# Substitutions in a minibinder against a polymerase beta nucleotidyltransferase domain-containing protein

The target was a polymerase beta nucleotidyltransferase domain-containing protein from the DPANN group, or possibly one domain of it.

Target sequence: MVHKRNNEELRIINYLSLKEAHVRMMERDLGIPRATLIRRLKEMEELNIIDYKTIGKNKQYFIKKGIKTRKILEESEHYKLIELLRKEPWMEPLFDEIIKKVPGGRMIILFGSYAKNREKNDSDLDLYVETEDNKMKKELEKLNTKISVKIGKFNKESLLIREIIKNHIMIKGVEKFYEQVFD

Starting binder sequence: DDDDDFSPDFLRLFFRILFRWVMGDSDLSDDELDAIADEALAKYRPKGLSFPKIFAIAVAKVSS

Predicted complex (target, then binder):
């Protein structure tokens, strides 16, 4: 599995996808040494993956919402799912069944405690499914007693979708997710 | 030119990120990964192979 130190670029990109930050914040929150962090940021800036604005004497870095950044973020979503399935191998056949029952290009997103690495023995498996079909919700919940399904359109202004954007593991629809998040 | 967003420098970084994701606790340095990427890209991009196929070939060579 990818070691945190060995994938510092992805960790920086994921961090900046959620908030703008100066170097000291990133050093504290990511645990990456300042010299290394500056080197990584310069490389990504030169490639137009990130940029900064000056606030006083400090650079506040932000992610560029272009195709390069989107490709990197889309690949990171696959990594998050693989990590989950290594940790919780029982989920793989369940997710296969869920994908079969949810047709088309609809998003399927894990959120809640499992997406935050804060699960307990009695934690629900919280899924968002991009549908308005309540029959689909009920069918999916029958697959396992732990499953709790939320449905609806992907509305970036809703409290649920905003929480999902912050903390999620994508099961299906990664490309559509970033099309809508970066729109 | 703007339609060709995947410069060699970008593809080298993308390769490094993906390699570290796939290979886990590899002890290859940035320079070693960049050299592997440069070699694979120079060999296979002119032959028309897509980046995912080039990446898969490079990973297979390192893993053997």
């Amino acid at each position: 599995m990818v070691h945190k130190r060995n994938n510092e670029e992805l960790r920086i990109i994921n961090y900046l996808s959620l908030k703008e930050a100066h170097v000291r914040m990133m050093e504290r929150d990511l645990g990456i040494p300042r010299a290394t962090l500056i080197r990584r940021l310069k490389e990504m800036e030169e490639l137009n993956i990130i940029d900064y604005k000056t606030i006083g004497k400090n650079k506040q870095y932000f992610i560029k919402k272009g195709i390069k950044t989107r490709k990197i973020l889309e690949e990171s979503e696959h990594y998050k799912l693989i990590e989950l399935l290594r940790k919780e191998p029982w989920m793989e056949p369940l997710f296969d069944e869920i994908i079969k029952k949810v047709p088309g290009g609809r998003m399927i997103i894990l959120f809640g405690s499992y997406a935050k690495n804060r699960e307990k023995n009695d934690s629900d498996l919280d899924l968002y499914v991009e549908t308005e079909d309540n029959k689909m919700k009920k069918e999916l919940e029958k697959l396992n007693t732990k499953i709790s399904v939320k449905i609806g359109k992907f509305n970036k202004e809703s409290l649920l979708i905003r929480e999902i954007i912050k903390n999620h593991i994508m099961i299906k629809g990664v490309e559509k997710f970033y099309e809508q998040v970066f729109d | 030119d703007d339609d060709d967003d995947f410069s060699p420098d970008f593809l080298r970084l993308f390769f490094r990120i993906l390699f570290r994701w796939v290979m886990g606790d590899s002890d290859l340095s940035d320079d070693e990964l960049d050299a592997i990427a440069d070699e694979a890209l120079a060999k296979y991009r002119p032959k028309g192979l897509s980046f995912p196929k080039i990446f898969a070939i490079a990973v297979a060579k390192v893993s053997s």

All structures and outcomes described here were computed, and none came from measurement.

## Design 1: aspartate 25 to histidine

Changing binder aspartate 25 to histidine was predicted to strengthen binding, and the variant became the running best. The starting binder could not be placed reliably on the target, whereas this one could, with its loop residue His25 grazing target Asn6. So light a contact did not explain the gain, although removing a negative charge may have contributed.

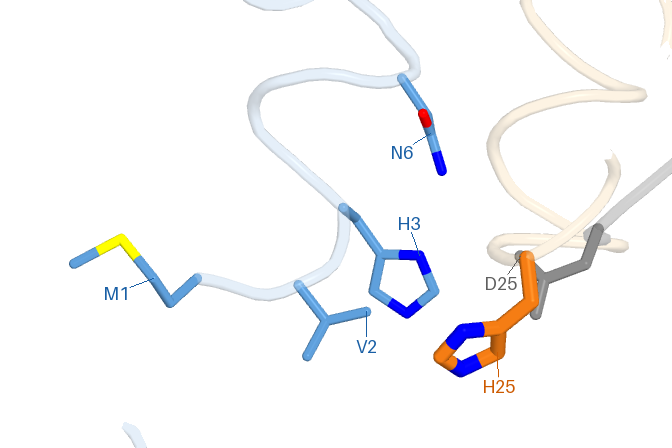
Binder aspartate 25 to histidine, with the old side chain in gray, the new one in orange, and target Met1, Val2, His3 and Asn6 in blue. Only one of the repeated predictions is pictured each time, with dashes for its possible hydrogen bonds; a bond that most other predictions lack is treated as absent in the text.

## Design 2: aspartate 30 to valine

Computed binding went down on changing aspartate 30 to valine in the binder's second helix. In the running best, Asp30 formed a salt bridge with target Arg40 while lying near the similarly charged target Glu9. The variant had no dependable binding position, which suggested that keeping the salt bridge mattered more than relieving the repulsion.

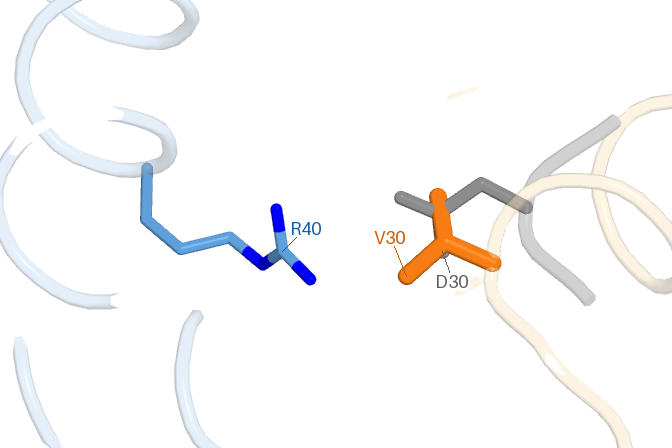
Binder aspartate 30 to valine, shown with target Arg40.

## Design 3: valine 22 to tyrosine, aspartate 30 to tryptophan, phenylalanine 55 to lysine

A design combining valine 22 to tyrosine, aspartate 30 to tryptophan and phenylalanine 55 to lysine was inferior to the running best by the score. Binder Val22 and Phe55 had both rested against target Tyr79, and binder Asp30 had paired with target Arg40. With the packing and the charge pair altered together, the binder's placement became uncertain, and no single substitution could be blamed.

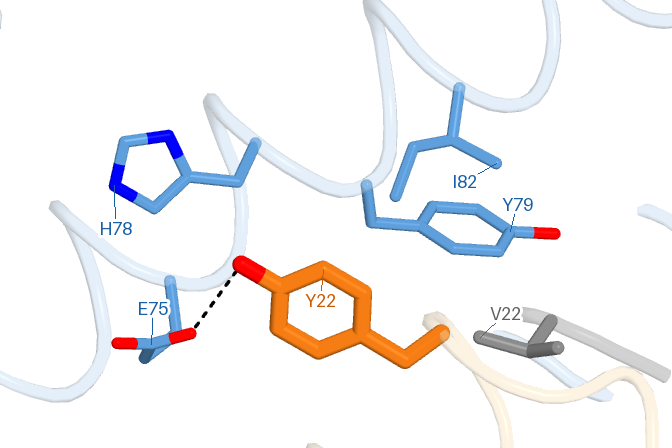
Binder valine 22 to tyrosine, shown with target Glu75, His78, Tyr79 and Ile82.

## Design 4: arginine 20 to leucine

With arginine 20 changed to leucine in the binder's first helix, computed binding went up, and the substitution was carried forward. Arg20 had touched target Asn7 and formed a salt bridge with target Glu9, but it also lay near the positive target Arg40. Leu20 gave up both charge interactions and lay against target Arg5 and Asn7.

Binder His25 now met target Lys4, and the backbone of binder Ser26 formed a hydrogen bond with that of target Arg5. Binder Asp30 was no longer close to target Glu9, although binder Arg16 came near the like charge of target Arg5. Closer engagement of the target's N-terminal loop plausibly accounted for the gain in this background.

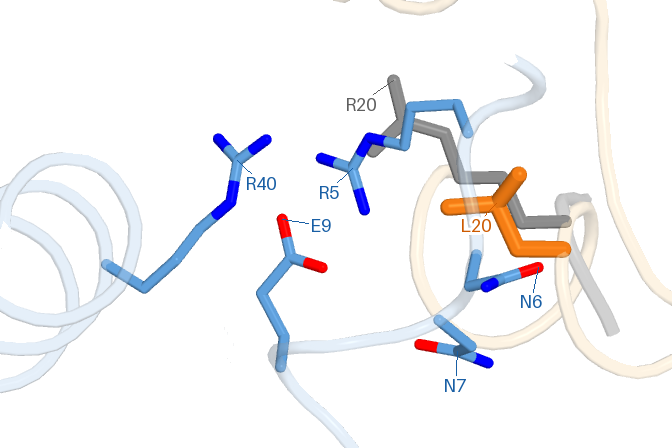
Binder arginine 20 to leucine, shown with target Arg5, Asn6, Asn7, Glu9 and Arg40.

## Design 5: phenylalanine 10 to glycine, leucine 20 to threonine, proline 52 to phenylalanine

Together, phenylalanine 10 to glycine, leucine 20 to threonine and proline 52 to phenylalanine were predicted to weaken binding greatly. Binder Phe10 had nestled against target Ile49, Lys68 and Ile72, and binder Leu20 against target Arg5 and Asn7, while binder Pro52 had no consistent partner. The variant yielded no reliable complex. Glycine removes the aromatic ring and tends to destabilize helices, making it a likely contributor, but its effect was not isolated.

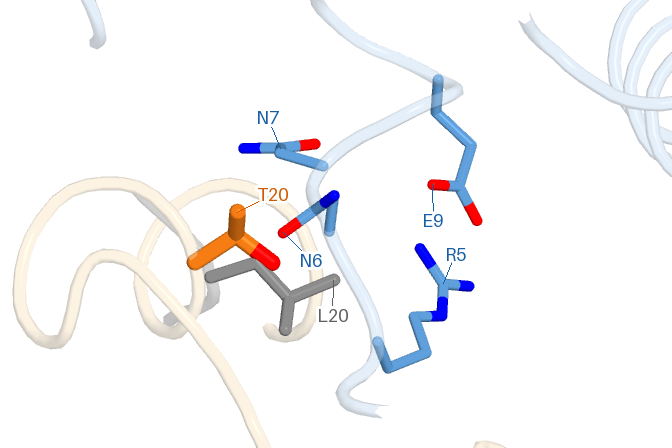
Binder leucine 20 to threonine, overlaid on the pose of the running best, with target Arg5, Asn6, Asn7 and Glu9.

## Design 6: phenylalanine 14 to leucine

The design carrying phenylalanine 14 to leucine was superior by the score and became the running best. From the binder's first helix, Phe14 had contacted target Lys71, Ile72 and Glu75. Leu14 retained target Lys71 and Ile72, and binder Phe10 now reached target Lys71 as well. The smaller side chain may have fitted this patch without pressing a nonpolar ring against the acidic target Glu75.

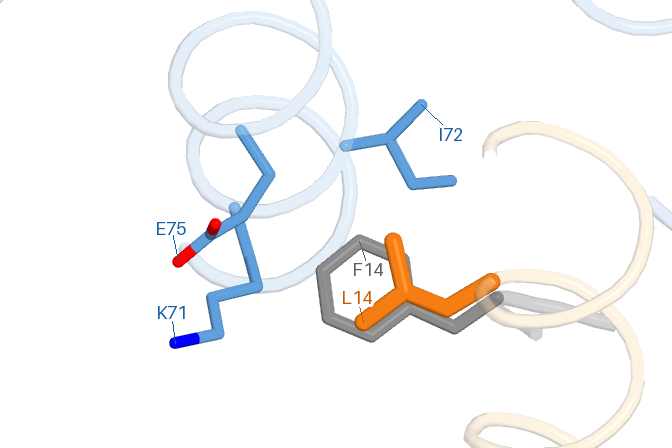
Binder phenylalanine 14 to leucine, shown with target Lys71, Ile72 and Glu75.

## Design 7: aspartate 30 to glutamate

Lengthening aspartate 30 to glutamate was predicted to weaken binding, so aspartate stayed. In the running best, binder Asp30 formed salt bridges with target Arg5, Arg39 and Arg40. Glutamate kept the latter pair but lost Arg5 and approached the negative target Glu43. The contacts of binder His25 and Ser26 with target Lys4 and Arg5 also disappeared, suggesting that the shorter acid better supported this arrangement of the target's loop.

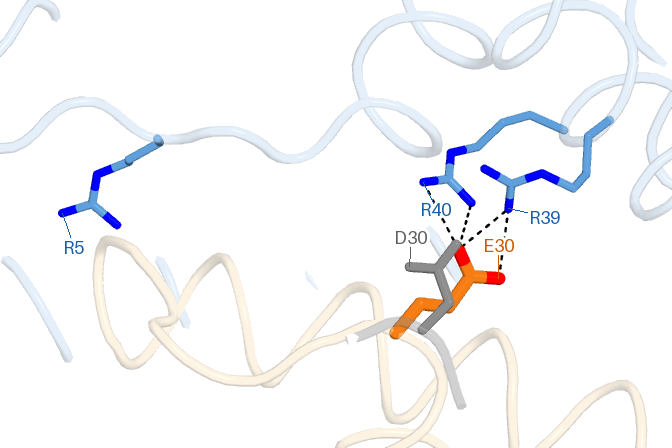
Binder aspartate 30 to glutamate, shown with target Arg5, Arg39 and Arg40.

## Design 8: leucine 13 to glutamate

Computed binding went down sharply when leucine 13 was changed to glutamate. Leu13, in the binder's first helix, had packed against target Glu9 and Leu47, and the variant could not be positioned with confidence. A carboxylate here would probably be repelled by the former and make a poor partner for the nonpolar latter.

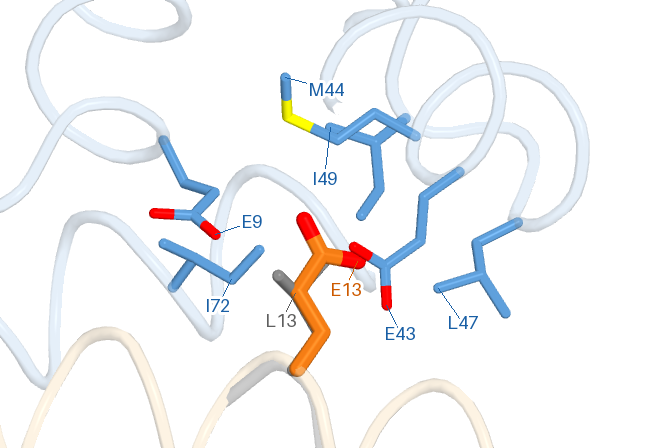
Binder leucine 13 to glutamate, overlaid on the pose of the running best, with target Glu9, Glu43, Met44, Leu47, Ile49 and Ile72.

## Design 9: leucine 20 to histidine

Changing leucine 20 to histidine gave a design that was inferior by the score. Leucine had contacted target Arg5 and Asn7, whereas histidine lay against target Asn6 and Asn7. Binder His25 and Ser26 lost their hold on target Lys4 and Arg5, and binder Asp30 again neared target Glu9. These changes apparently outweighed the relief of separating binder Arg16 from target Arg5.

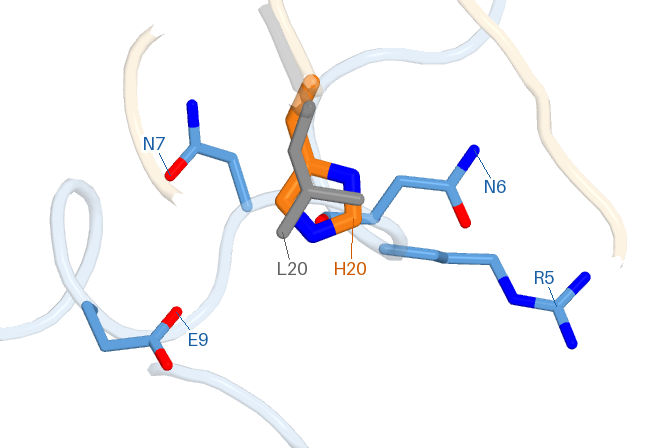
Binder leucine 20 to histidine, shown with target Arg5, Asn6, Asn7 and Glu9.

## Design 10: aspartate 30 to valine

Aspartate 30 to valine, now in a binder carrying Leu14 and Leu20, sent computed binding far down. Valine could not replace the salt bridges from Asp30 to target Arg5, Arg39 and Arg40, and no well-defined complex emerged. As in design 2, the result pointed to a need for negative charge opposite this basic patch.

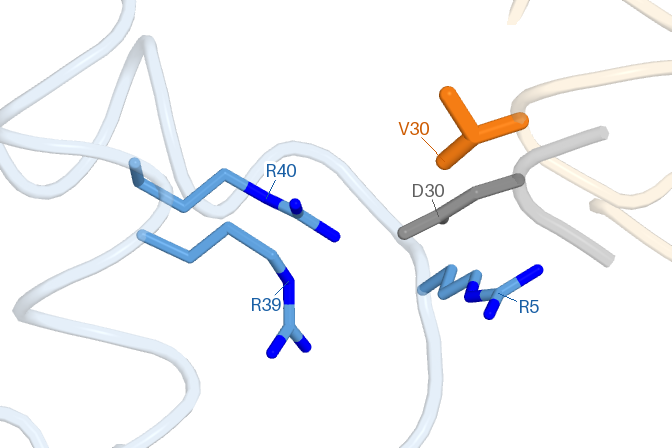
Binder aspartate 30 to valine, shown with target Arg5, Arg39 and Arg40.

## Design 11: arginine 16 to glutamine

The substitution of arginine 16 to glutamine was predicted to weaken binding severely. Arg16, in the binder's first helix, had formed salt bridges with target Glu9 and Glu43 despite lying near target Arg5 and Arg40. Neutral glutamine left the binding mode unresolved, so attraction to the glutamates was probably worth more than the nearby positive charges cost.

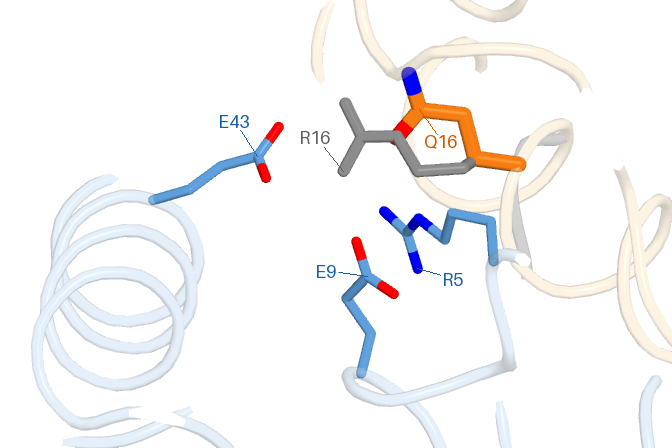
Binder arginine 16 to glutamine, overlaid on the pose of the running best, with target Arg5, Glu9 and Glu43.

## Design 12: proline 52 to asparagine

Computed binding went up with proline 52 changed to asparagine, which joined Leu14, Leu20 and His25 in the running best. Pro52, in the binder's third helix, had made no persistent contact, and Asn52 only brushed target Glu75 and Tyr79. These contacts explained little, although restoring a backbone amide hydrogen or adding a polar side chain might have helped.

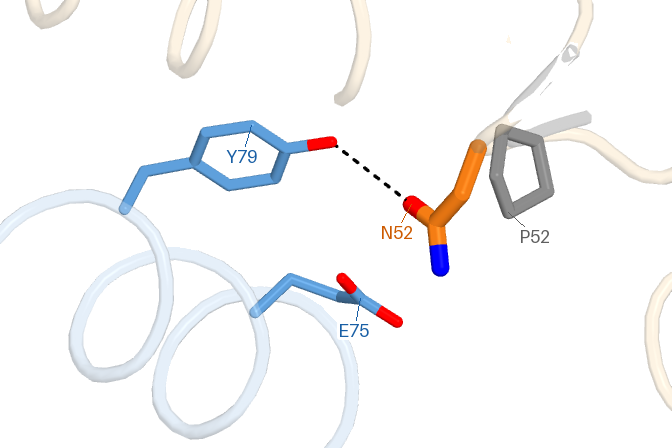
Binder proline 52 to asparagine, shown with target Glu75 and Tyr79.

## Design 13: leucine 18 to phenylalanine

By the score, the design with leucine 18 changed to phenylalanine was inferior to the running best. Leu18, in the binder's first helix, had sat against target Glu75, Ser76 and Tyr79, and the ring added target Ile72. Binder Trp21 also gained packing with target Ser76 and Glu83 and a hydrogen bond to the latter. However, binder Phe55 lost touch with target Tyr79, so the extra bulk may have disturbed more valuable packing than it supplied.

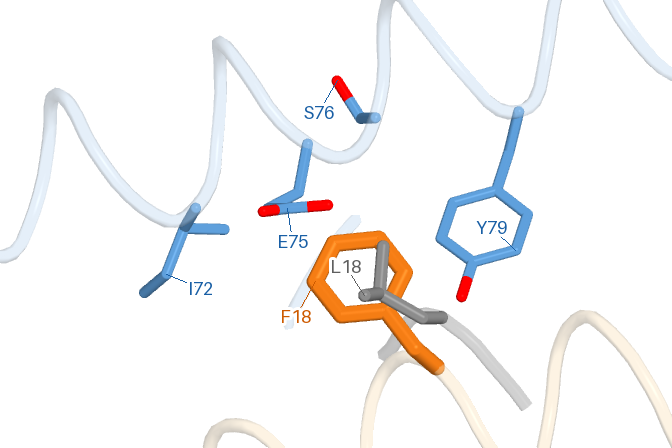
Binder leucine 18 to phenylalanine, shown with target Ile72, Glu75, Ser76 and Tyr79.

## Design 14: asparagine 52 to arginine

Changing asparagine 52 to arginine left computed binding essentially unchanged, and asparagine was retained. Where Asn52 had skimmed target Glu75 and Tyr79, arginine lay against target Glu75 and His78 and formed a salt bridge with the glutamate. The cost of ordering and desolvating a long side chain may have cancelled that benefit.

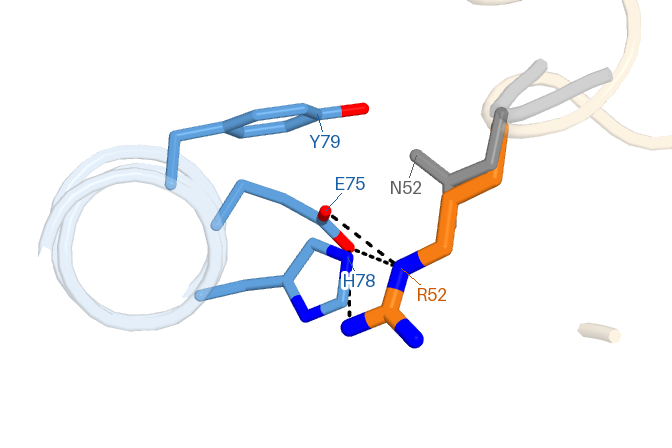
Binder asparagine 52 to arginine, shown with target Glu75, His78 and Tyr79.

## Design 15: leucine 20 to arginine, tryptophan 21 to isoleucine, aspartate 30 to glutamate

The combination of leucine 20 to arginine, tryptophan 21 to isoleucine and aspartate 30 to glutamate was predicted to strengthen binding and became the running best. In the binder's first helix, Trp21 had contacted target Tyr79 and Lys80, while Ile21 reached target Leu10 and Ser76 too. Binder Asn52 gained a hydrogen bond to target Glu75.

Binder Arg20 kept target Asn7 but lost Arg5. Binder Glu30 likewise lost the salt bridge to target Arg5, keeping that to Arg40 while lying near target Glu9 and Glu43. Binder His25 and Ser26 released the target's loop, and binder Arg16 was no longer near target Arg5. Because Arg20 and Glu30 had each been less favorable in earlier comparisons, the fit of Ile21 was a plausible source of the gain, but no variant separated it from a joint effect.

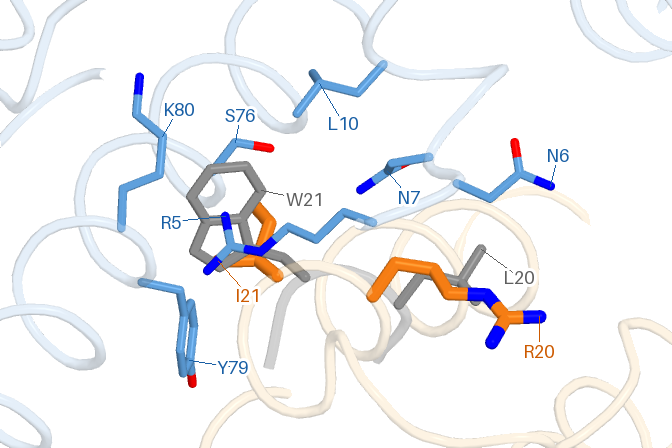
Binder tryptophan 21 to isoleucine and leucine 20 to arginine, shown with target Arg5, Asn6, Asn7, Leu10, Ser76, Tyr79 and Lys80.

## The resulting binder and the target's preferences

Design 15 was the overall best, far superior to the start by the score, and its interface was predicted with confidence. It differed from the starting binder at Leu14, Ile21, His25, Glu30 and Asn52.

Final binder sequence: DDDDDFSPDFLRLLFRILFRIVMGHSDLSEDELDAIADEALAKYRPKGLSFNKIFAIAVAKVSS

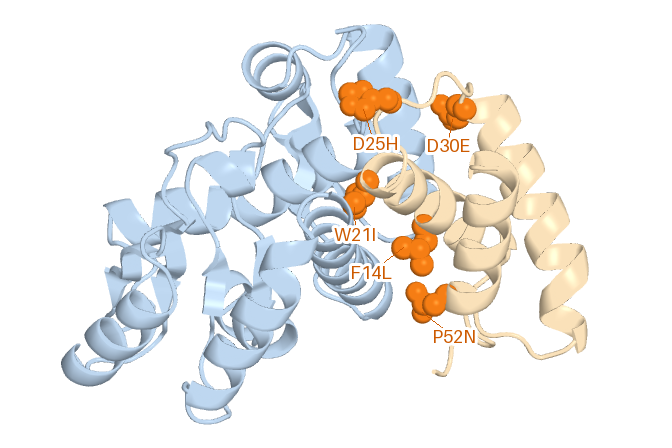
The whole final complex, with the target in pale blue, the binder in pale orange and the side chains that differ from the start as orange spheres.

The predictions favored a nonpolar face built around the binder's first helix. Binder Phe10 and Leu14, with the loop residue Phe6, covered the patch formed by target Ile49, Ile67, Lys68, Lys71 and Ile72. Binder Leu13 and Ile17 between them met target Glu9, Leu10, Leu47 and Ile72, while binder Leu18, Ile21, Val22 and Phe55 gathered around target Tyr79. Among polar groups, the predictions favored binder Arg16 opposite target Glu9 and Glu43, an acid at binder position 30 opposite target Arg40, and asparagine or arginine at binder position 52 beside target Glu75.

In the binder, the predictions argued against phenylalanine in place of leucine at 14 or 18, glutamate at 13, aspartate in place of histidine at 25, histidine in place of leucine at 20, and loss of charge at 16 or 30. Positions 20, 21 and 30 were best judged together: Leu20 and Asp30 were preferred alongside Trp21, but the strongest predicted binding came with Arg20, Ile21 and Glu30.